Target, a HicB-like antitoxin of toxin-antitoxin system domain-containing protein from Gammaproteobacteria: MRYLGYVEAGSDAYATSVVLPDFPGCFSAVDNEQDLNAAVQEAVELHFEGEDFDLPTPMTLSEAQNSSNFDYQGVWMWFEIDTDKISTKLQRVNITIPTNILTKLDALAGSQHTSRSGMVRQLVEKF

Starting binder, a nanobody numbered sequentially along its chain: QVQLQESGGGLVQAGGSLRLSCAASGYTDDALFMAWYRQAPGKEREFVAAITSRGVSFYADSVKGRFTISRDNAKNTVYLQMNSLKPEDTAVYYCAARVRENYRGRLYWGQGTQVTVSS

Backbone model:
């Protein structure tokens, strides 16, 4: 599925950056533009990490151009997102863990600005 | 080490205005994006506004037309001008930045500033 990204080309002083408005708060940057597609895929995967929401419907190019506050320097590009790598199926499970461990888990979740479930996912994915 | 410090939070009546500031230090010449997020008690963090290195701004629908993000590169500071404030805007506001040194890493976060809007 393809989503628009607003890309500002880098220089010796700045990395190439991309913002994906269909995913609020989803930003990425690369020093090597050959890495841009992989960085966008990773940023979208991280955006869904620990979150319980559906994939948004992609905005049109006309809608994207109307959302900008400035008239140029970046370009809109299409990015193919592998949605199979984004789990949209959540399962509710019940677990029993010691109270002191639960307290640590919730403290970690707060420090990472995520939910309890999101922190469990991050810990498993880091291993 | 990149450090972000928010300021300008406080108590304000509905319909009022506040200006938040976020001063960046450390590798601040390499900041690629600066953004504001907020988190109300018992809710998930939500995106508020972002500004790119070249001054392109993005807003959440809930604040569009009322909030303005701006950036002063000479001071390494991002601002959030919040007008027509509503009780629903009550939250801890966090500044976030991405820097060049970690082009595929997570955002750097400030400690947050409390904004309380009373009716």
């Amino acid at each position: 599925m393809r989503y628009l990204g607003y890309v500002e080309a880098g220089s010796d002083a700045y990395a190439t950056s991309v913002v994906l408005p269909d995913f609020p708060g989803c930003f990425s940057a690369v020093d090597n533009e050959q890495d841009l597609n992989a960085a966008v895929q990773e940023a979208v995967e991280l955006h869904f990490e620990g979150e319980d929401f559906d994939l948004p419907t992609p905005m049109t190019l006309s809608e994207a151009q109307n959302s900008s506050n400035f008239d140029y320097q970046g370009v809109w590009m299409w990015f193919e997102i592998d949605t199979d790598k984004i789990s949209t199926k959540l399962q509710r499970v019940n677990i029993t863990i010691p109270t002191n461990i639960l307290t640590k888990l919730d403290a970690l979740a707060g420090s990472q600005h995520t939910s309890r479930s999101g922190m469990v996912r991050q810990l498993v994915e880091k291993f | 080490q990149v450090q972000l410090q928010e300021s300008g939070g406080g108590l304000v009546q509905a319909g009022g205005s506040l200006r938040l500031s976020c001063a960046a230090s450390g590798y601040t010449d390499d900041a690629l994006f600066m953004a504001w997020y907020r988190q109300a008690p018992g809710k998930e963090r939500e995106f508020v506004a972002a500004i790119t290195s070249r001054g392109v701004s993005f807003y959440a629908d809930s604040v569009k037309g009322r909030f303005t993000i701006s950036r002063d590169n000479a001071k390494n500071t991002v601002y959030l001008q919040m007008n027509s404030l509503k009780p629903e805007d009550t939250a801890v506001y966090y500044c976030a930045a991405r820097v060049r040194e970690n082009y595929r890493g997570r955002l750097y976060w400030g400690q947050g500033t409390q904004v309380t809007v009373s009716s």

All structures and outcomes here are computed, so each verdict reflects a predicted interface and not a measured affinity.

## Design 1: R100Y

R100Y, in CDR3, is predicted to bind worse than the starting nanobody, which remains the reference. The arginine forms a salt bridge with target D31, hydrogen-bonds to the backbone of target D12 and A13, and rests against target Y14 and A15. Losing these polar anchors may be the cost, but the tyrosine variant cannot be placed reliably, so its contacts are unknown.

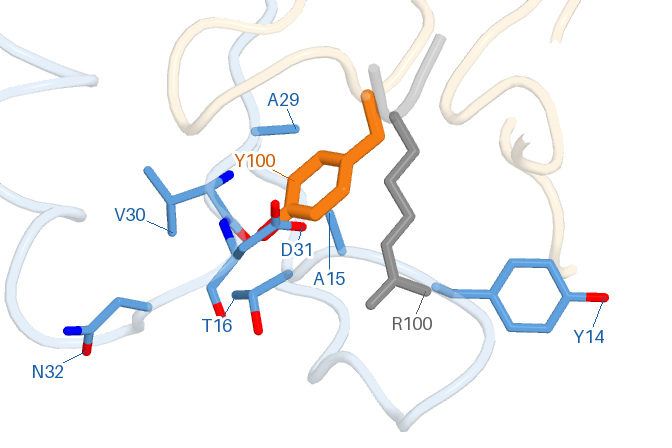
R100Y laid onto the reference pose, with the old side chain gray, the new one orange and target residues, including Y14, A15 and D31, blue. Each close-up shows one of several predicted models, with close polar atoms joined by dashes; the discussion ignores those that don't recur across predictions.

## Design 2: R106Q

With R106Q in CDR3, predicted binding is unchanged. The arginine has no stable partner, whereas glutamine hydrogen-bonds to target E49. Meanwhile, framework R45 loses its contacts with target H113, and framework Y37 its packing against target G25. The gain and losses may cancel, and the edit is not kept.

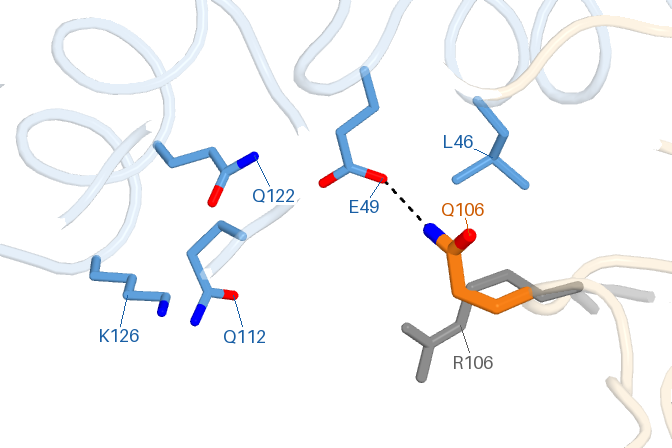
R106Q with target L46, E49, Q112, Q122 and K126.

## Design 3: S53Y

S53Y, in CDR2, comes out ahead in the prediction and becomes the reference. Serine only grazes target E8, while tyrosine reaches target Y14, lying against it and forming a hydrogen bond. That added reach is a plausible source of the gain. Elsewhere, binder R45 adds a hydrogen bond to target H113, and binder Y37 and F58 lose packing against target G25 and Y6, respectively.

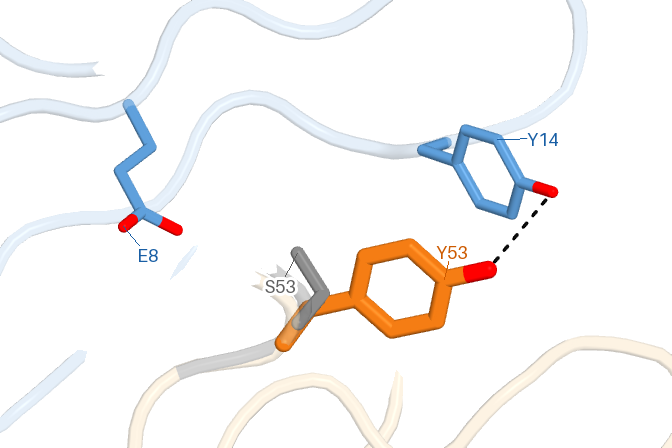
S53Y with target E8 and Y14.

## Design 4: G105S

The CDR3 edit G105S reduces predicted binding and is dropped. Glycine makes only glancing contact with target L46, and the serine variant has no dependable pose, so contacts do not explain the result. The loop may need a backbone shape that glycine adopts more easily.

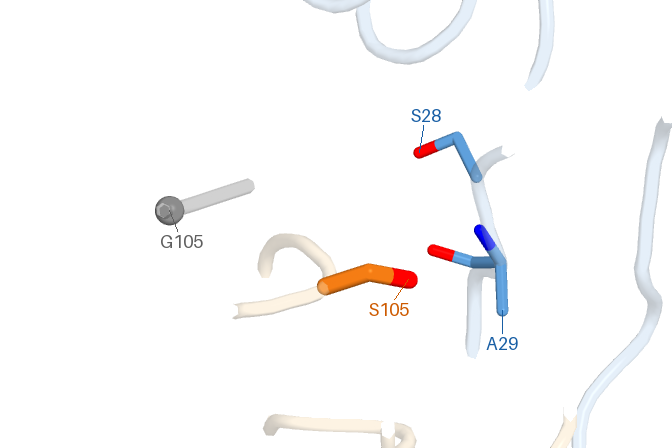
G105S laid onto the reference pose, with target S28 and A29.

## Design 5: R106V

R106V comes out level in the prediction. In the current reference, this CDR3 arginine hydrogen-bonds to target Q112 but sits near the like charge of target K126. Valine removes both interactions and finds no lasting partner, while binder F58 regains contact with target Y6. Neither glutamine nor valine shifts the outcome, suggesting that the position contributes little. R106 stays.

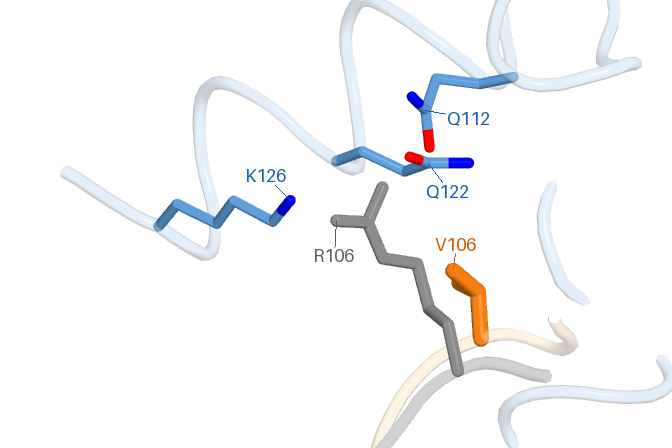
R106V with target Q112, Q122 and K126.

## Design 6: F33I

F33I, in CDR1, is predicted to bind better and is carried forward. Phenylalanine lies across target strand residues S17, V18, V19 and F27, while the smaller isoleucine touches only S17 and F27 of these. The added contacts are elsewhere: binder Y37 meets target G25, binder F58 meets target Y6, and binder R54 forms a backbone hydrogen bond to target E8. A compact hydrophobic side chain may let the surrounding surface settle more closely.

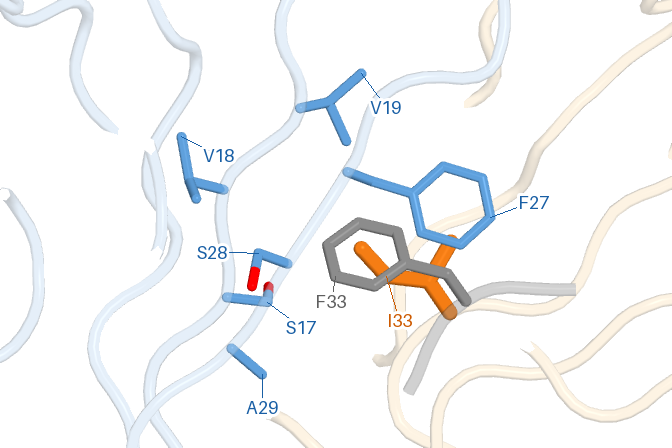
F33I with target S17, V18, V19 and F27.

## Design 7: Y53R

Y53R makes no clear difference to predicted binding, so the reference keeps Y53. The CDR2 tyrosine now simply rests against target Y14. Arginine does the same and adds a hydrogen bond to it, although binder L32 loses its own contact there. Either long side chain appears able to supply the reach that serine lacks.

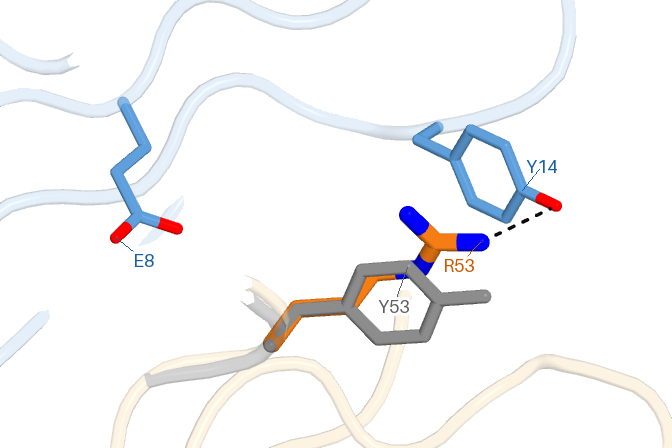
Y53R with target E8 and Y14, the reference binder laid onto the new pose.

## Design 8: Y103D

By the score, the CDR3 edit Y103D ties with the reference and is not adopted. Tyrosine lies against target A29 and V30, whereas aspartate holds no consistent contact, and binder Y37 also loses its packing against target G25. Since a short, charged side chain serves as well, the ring's contacts probably carry little weight.

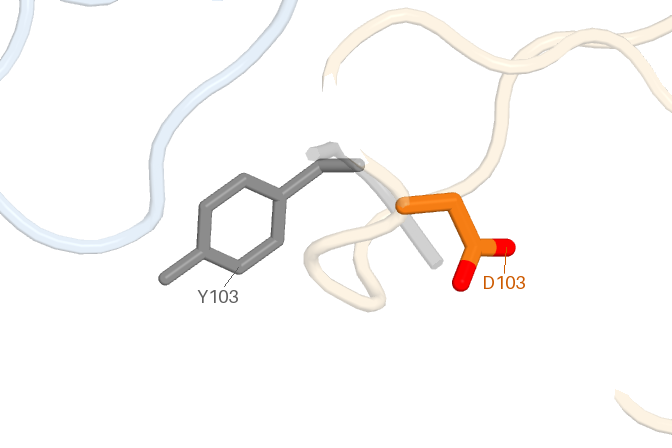
Y103D with the reference binder laid onto the new pose and no target residue near enough to draw.

## Design 9: R100Q

R100Q leaves predicted binding unchanged. The CDR3 arginine has a salt bridge to target D31 and a hydrogen bond to the backbone of target D12. Glutamine instead hydrogen-bonds to target D31 and touches target A15, while binder R54 gains a hydrogen bond to target Q73. The positive charge seems dispensable when a neutral donor engages the same aspartate. The reference stands.

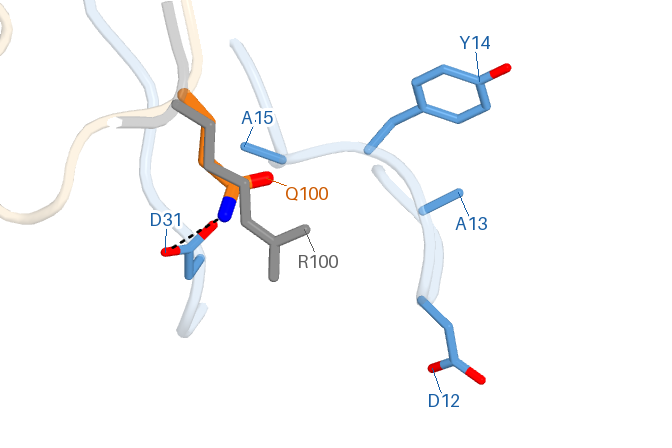
R100Q with target D12, A13, Y14, A15 and D31.

## Design 10: R98F

R98F, in CDR3, is superior by the score and gives the new reference. Arginine contacts target F27 and hydrogen-bonds to its backbone. Phenylalanine gives up that bond but extends along target F27, S28 and A29. An uncharged ring may suit this strand because it covers more surface without the cost of shielding a charge from water.

Neighbouring contacts rearrange too. Binder I33 trades target S17 for V19, binder L32 picks up target S17, and binder R100 gains target A15 while losing its bond to the backbone of target D12.

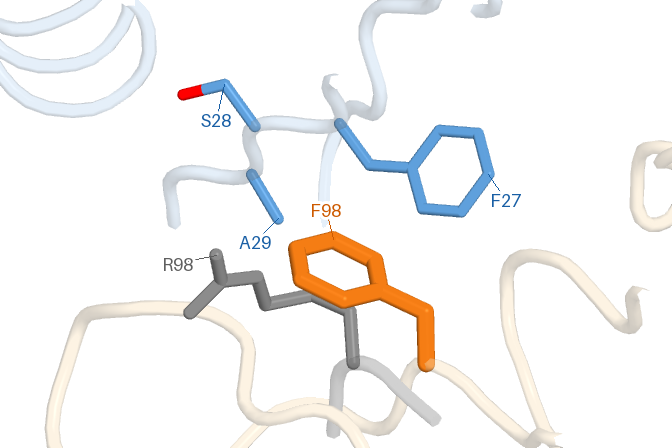
R98F with target F27, S28 and A29.

## Design 11: R54N

With R54N in CDR2, the design is about as likely to bind, by the model, and the edit is set aside. Both residues touch target E8 and form a backbone hydrogen bond to it. Asparagine exchanges arginine's bond to target Y14 for another to E8, and contacts target Y72 instead of Q73. Binder R100 gains a bond to the backbone of target A13 but loses packing against target D31. These look like even trades.

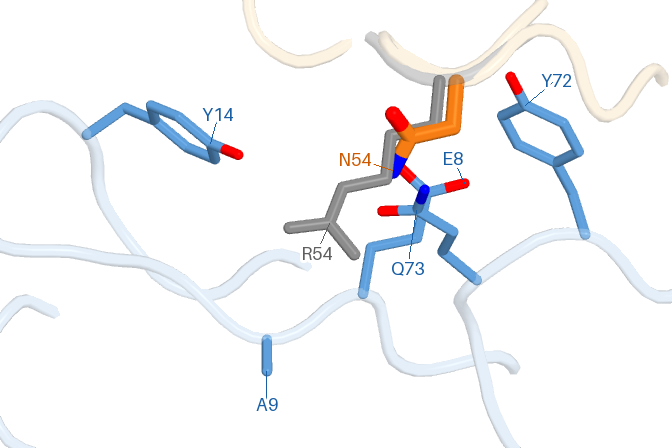
R54N with target E8, Y14, Y72 and Q73.

## Design 12: Y103F

Predicted binding holds steady with Y103F. In this reference the CDR3 tyrosine only brushes target A29, V30 and D31, and phenylalanine does likewise, so the hydroxyl appears unimportant. Binder R100 loses packing against target D31 at no evident cost. The edit is not kept.

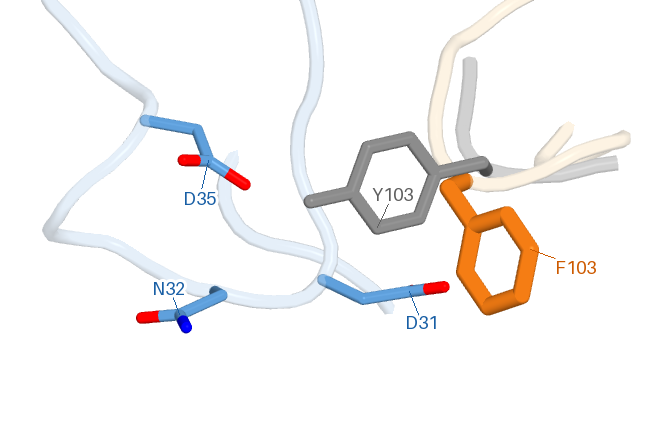
Y103F with target D31, N32 and D35.

## Design 13: D29Y

D29Y, in CDR1, comes out neither ahead nor behind in the prediction. Aspartate and tyrosine both just skim target A13. The position is probably too peripheral for either charge or ring to matter, and the binder retains D29.

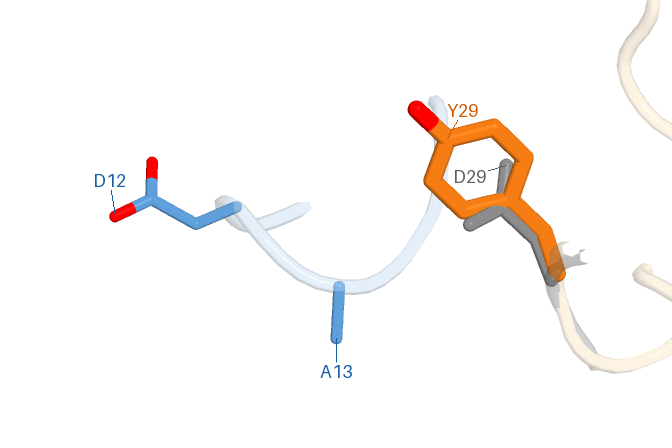
D29Y with target D12 and A13, the reference binder laid onto the new pose.

## Design 14: Y103R

Y103R is predicted to bind about as well as the reference, which stays in place. Tyrosine's faint contact with target A29, V30 and D31 narrows to a faint contact with A29 alone. Aromatic, acidic and basic side chains all fare alike here, suggesting that the interface asks little of this CDR3 position.

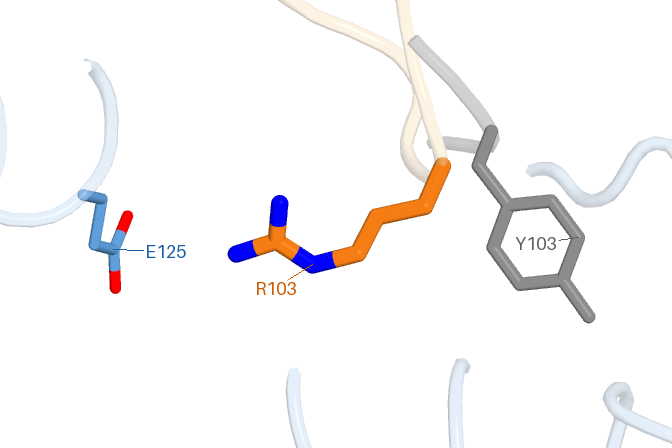
Y103R with target E125, the reference binder laid onto the new pose.

## Design 15: I33P

I33P falls far behind in the prediction and is discarded. Proline retains isoleucine's contacts with target V19 and F27 and adds S17, but the pose shifts and neighbouring binder L32 loses target Y14, A15 and S17. Proline restricts the backbone and lacks an amide hydrogen, which may distort CDR1. Like phenylalanine, it touches more of the target than isoleucine yet fares worse, so this position's effect on its neighbours seems to matter most.

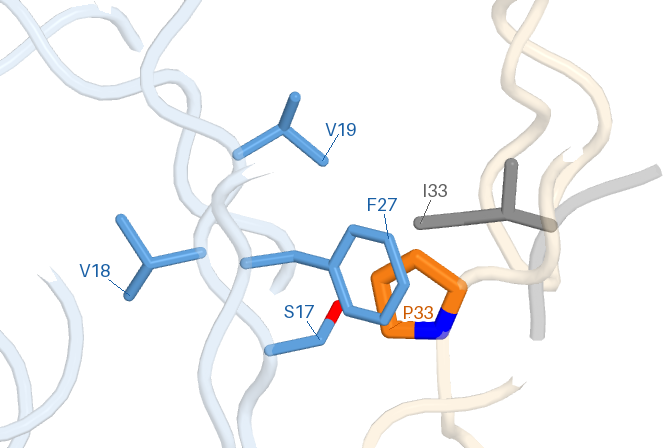
I33P with target S17, V18, V19 and F27.

## Design 16: R100Y

R100Y improves predicted binding over the current reference and is kept. The CDR3 arginine lies against target A15 and D31, with a salt bridge to the latter. Tyrosine preserves that packing, extends it to target A29 and V30, and hydrogen-bonds to both the side chain and backbone of target D31. Broader coverage with polar bonds probably outweighs the lost salt bridge.

The same edit comes out behind in design 1, before S53Y, F33I and R98F are present. Nearby binder F98 may help seat the ring, but no design isolates which edit accounts for the reversal.

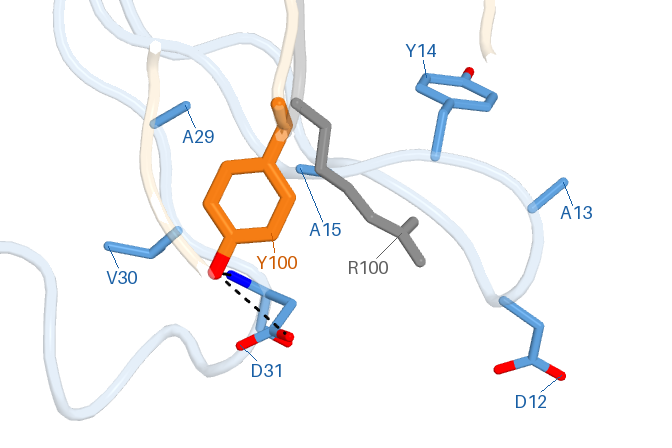
R100Y with target residues including A15, A29, V30 and D31.

## The resulting design

The best design overall carries F33I, S53Y, R98F and R100Y: QVQLQESGGGLVQAGGSLRLSCAASGYTDDALIMAWYRQAPGKEREFVAAITYRGVSFYADSVKGRFTISRDNAKNTVYLQMNSLKPEDTAVYYCAAFVYENYRGRLYWGQGTQVTVSS

It is predicted to bind far better than the starting nanobody, and its interface is modelled with confidence.

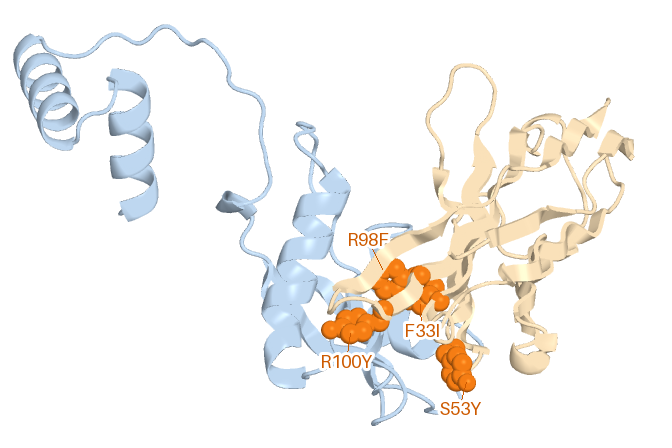
The whole final complex, with the target pale blue, the binder pale orange and the side chains changed by F33I, S53Y, R98F and R100Y as orange spheres.

## What this target wants

The predictions favor hydrophobic cover around target F27, supplied by binder I33, A35, A50, F98 and L107. A compact, branched side chain does best at binder position 33, and an aromatic ring beats arginine at 98. With the other retained edits present, position 100 favors tyrosine, which spans target A15, A29 and V30 while hydrogen-bonding to target D31. Binder position 53 favors a side chain long enough to reach target Y14, whether tyrosine or arginine.

Around this core, binder L32 covers target Y14, A15 and S17, binder T52 and R54 hydrogen-bond to target E8, and binder F58 sits among target Y6, V19, P21 and W76. Framework Y37 and F47 meet the target loop at G25. Of these binder positions only 54 is varied, and it accepts asparagine.

The predictions argue against proline at binder position 33, serine in place of binder G105, and Y100 on its own in the starting sequence. Binder positions 29, 103 and 106 tolerate the edits tried but offer no predicted gain.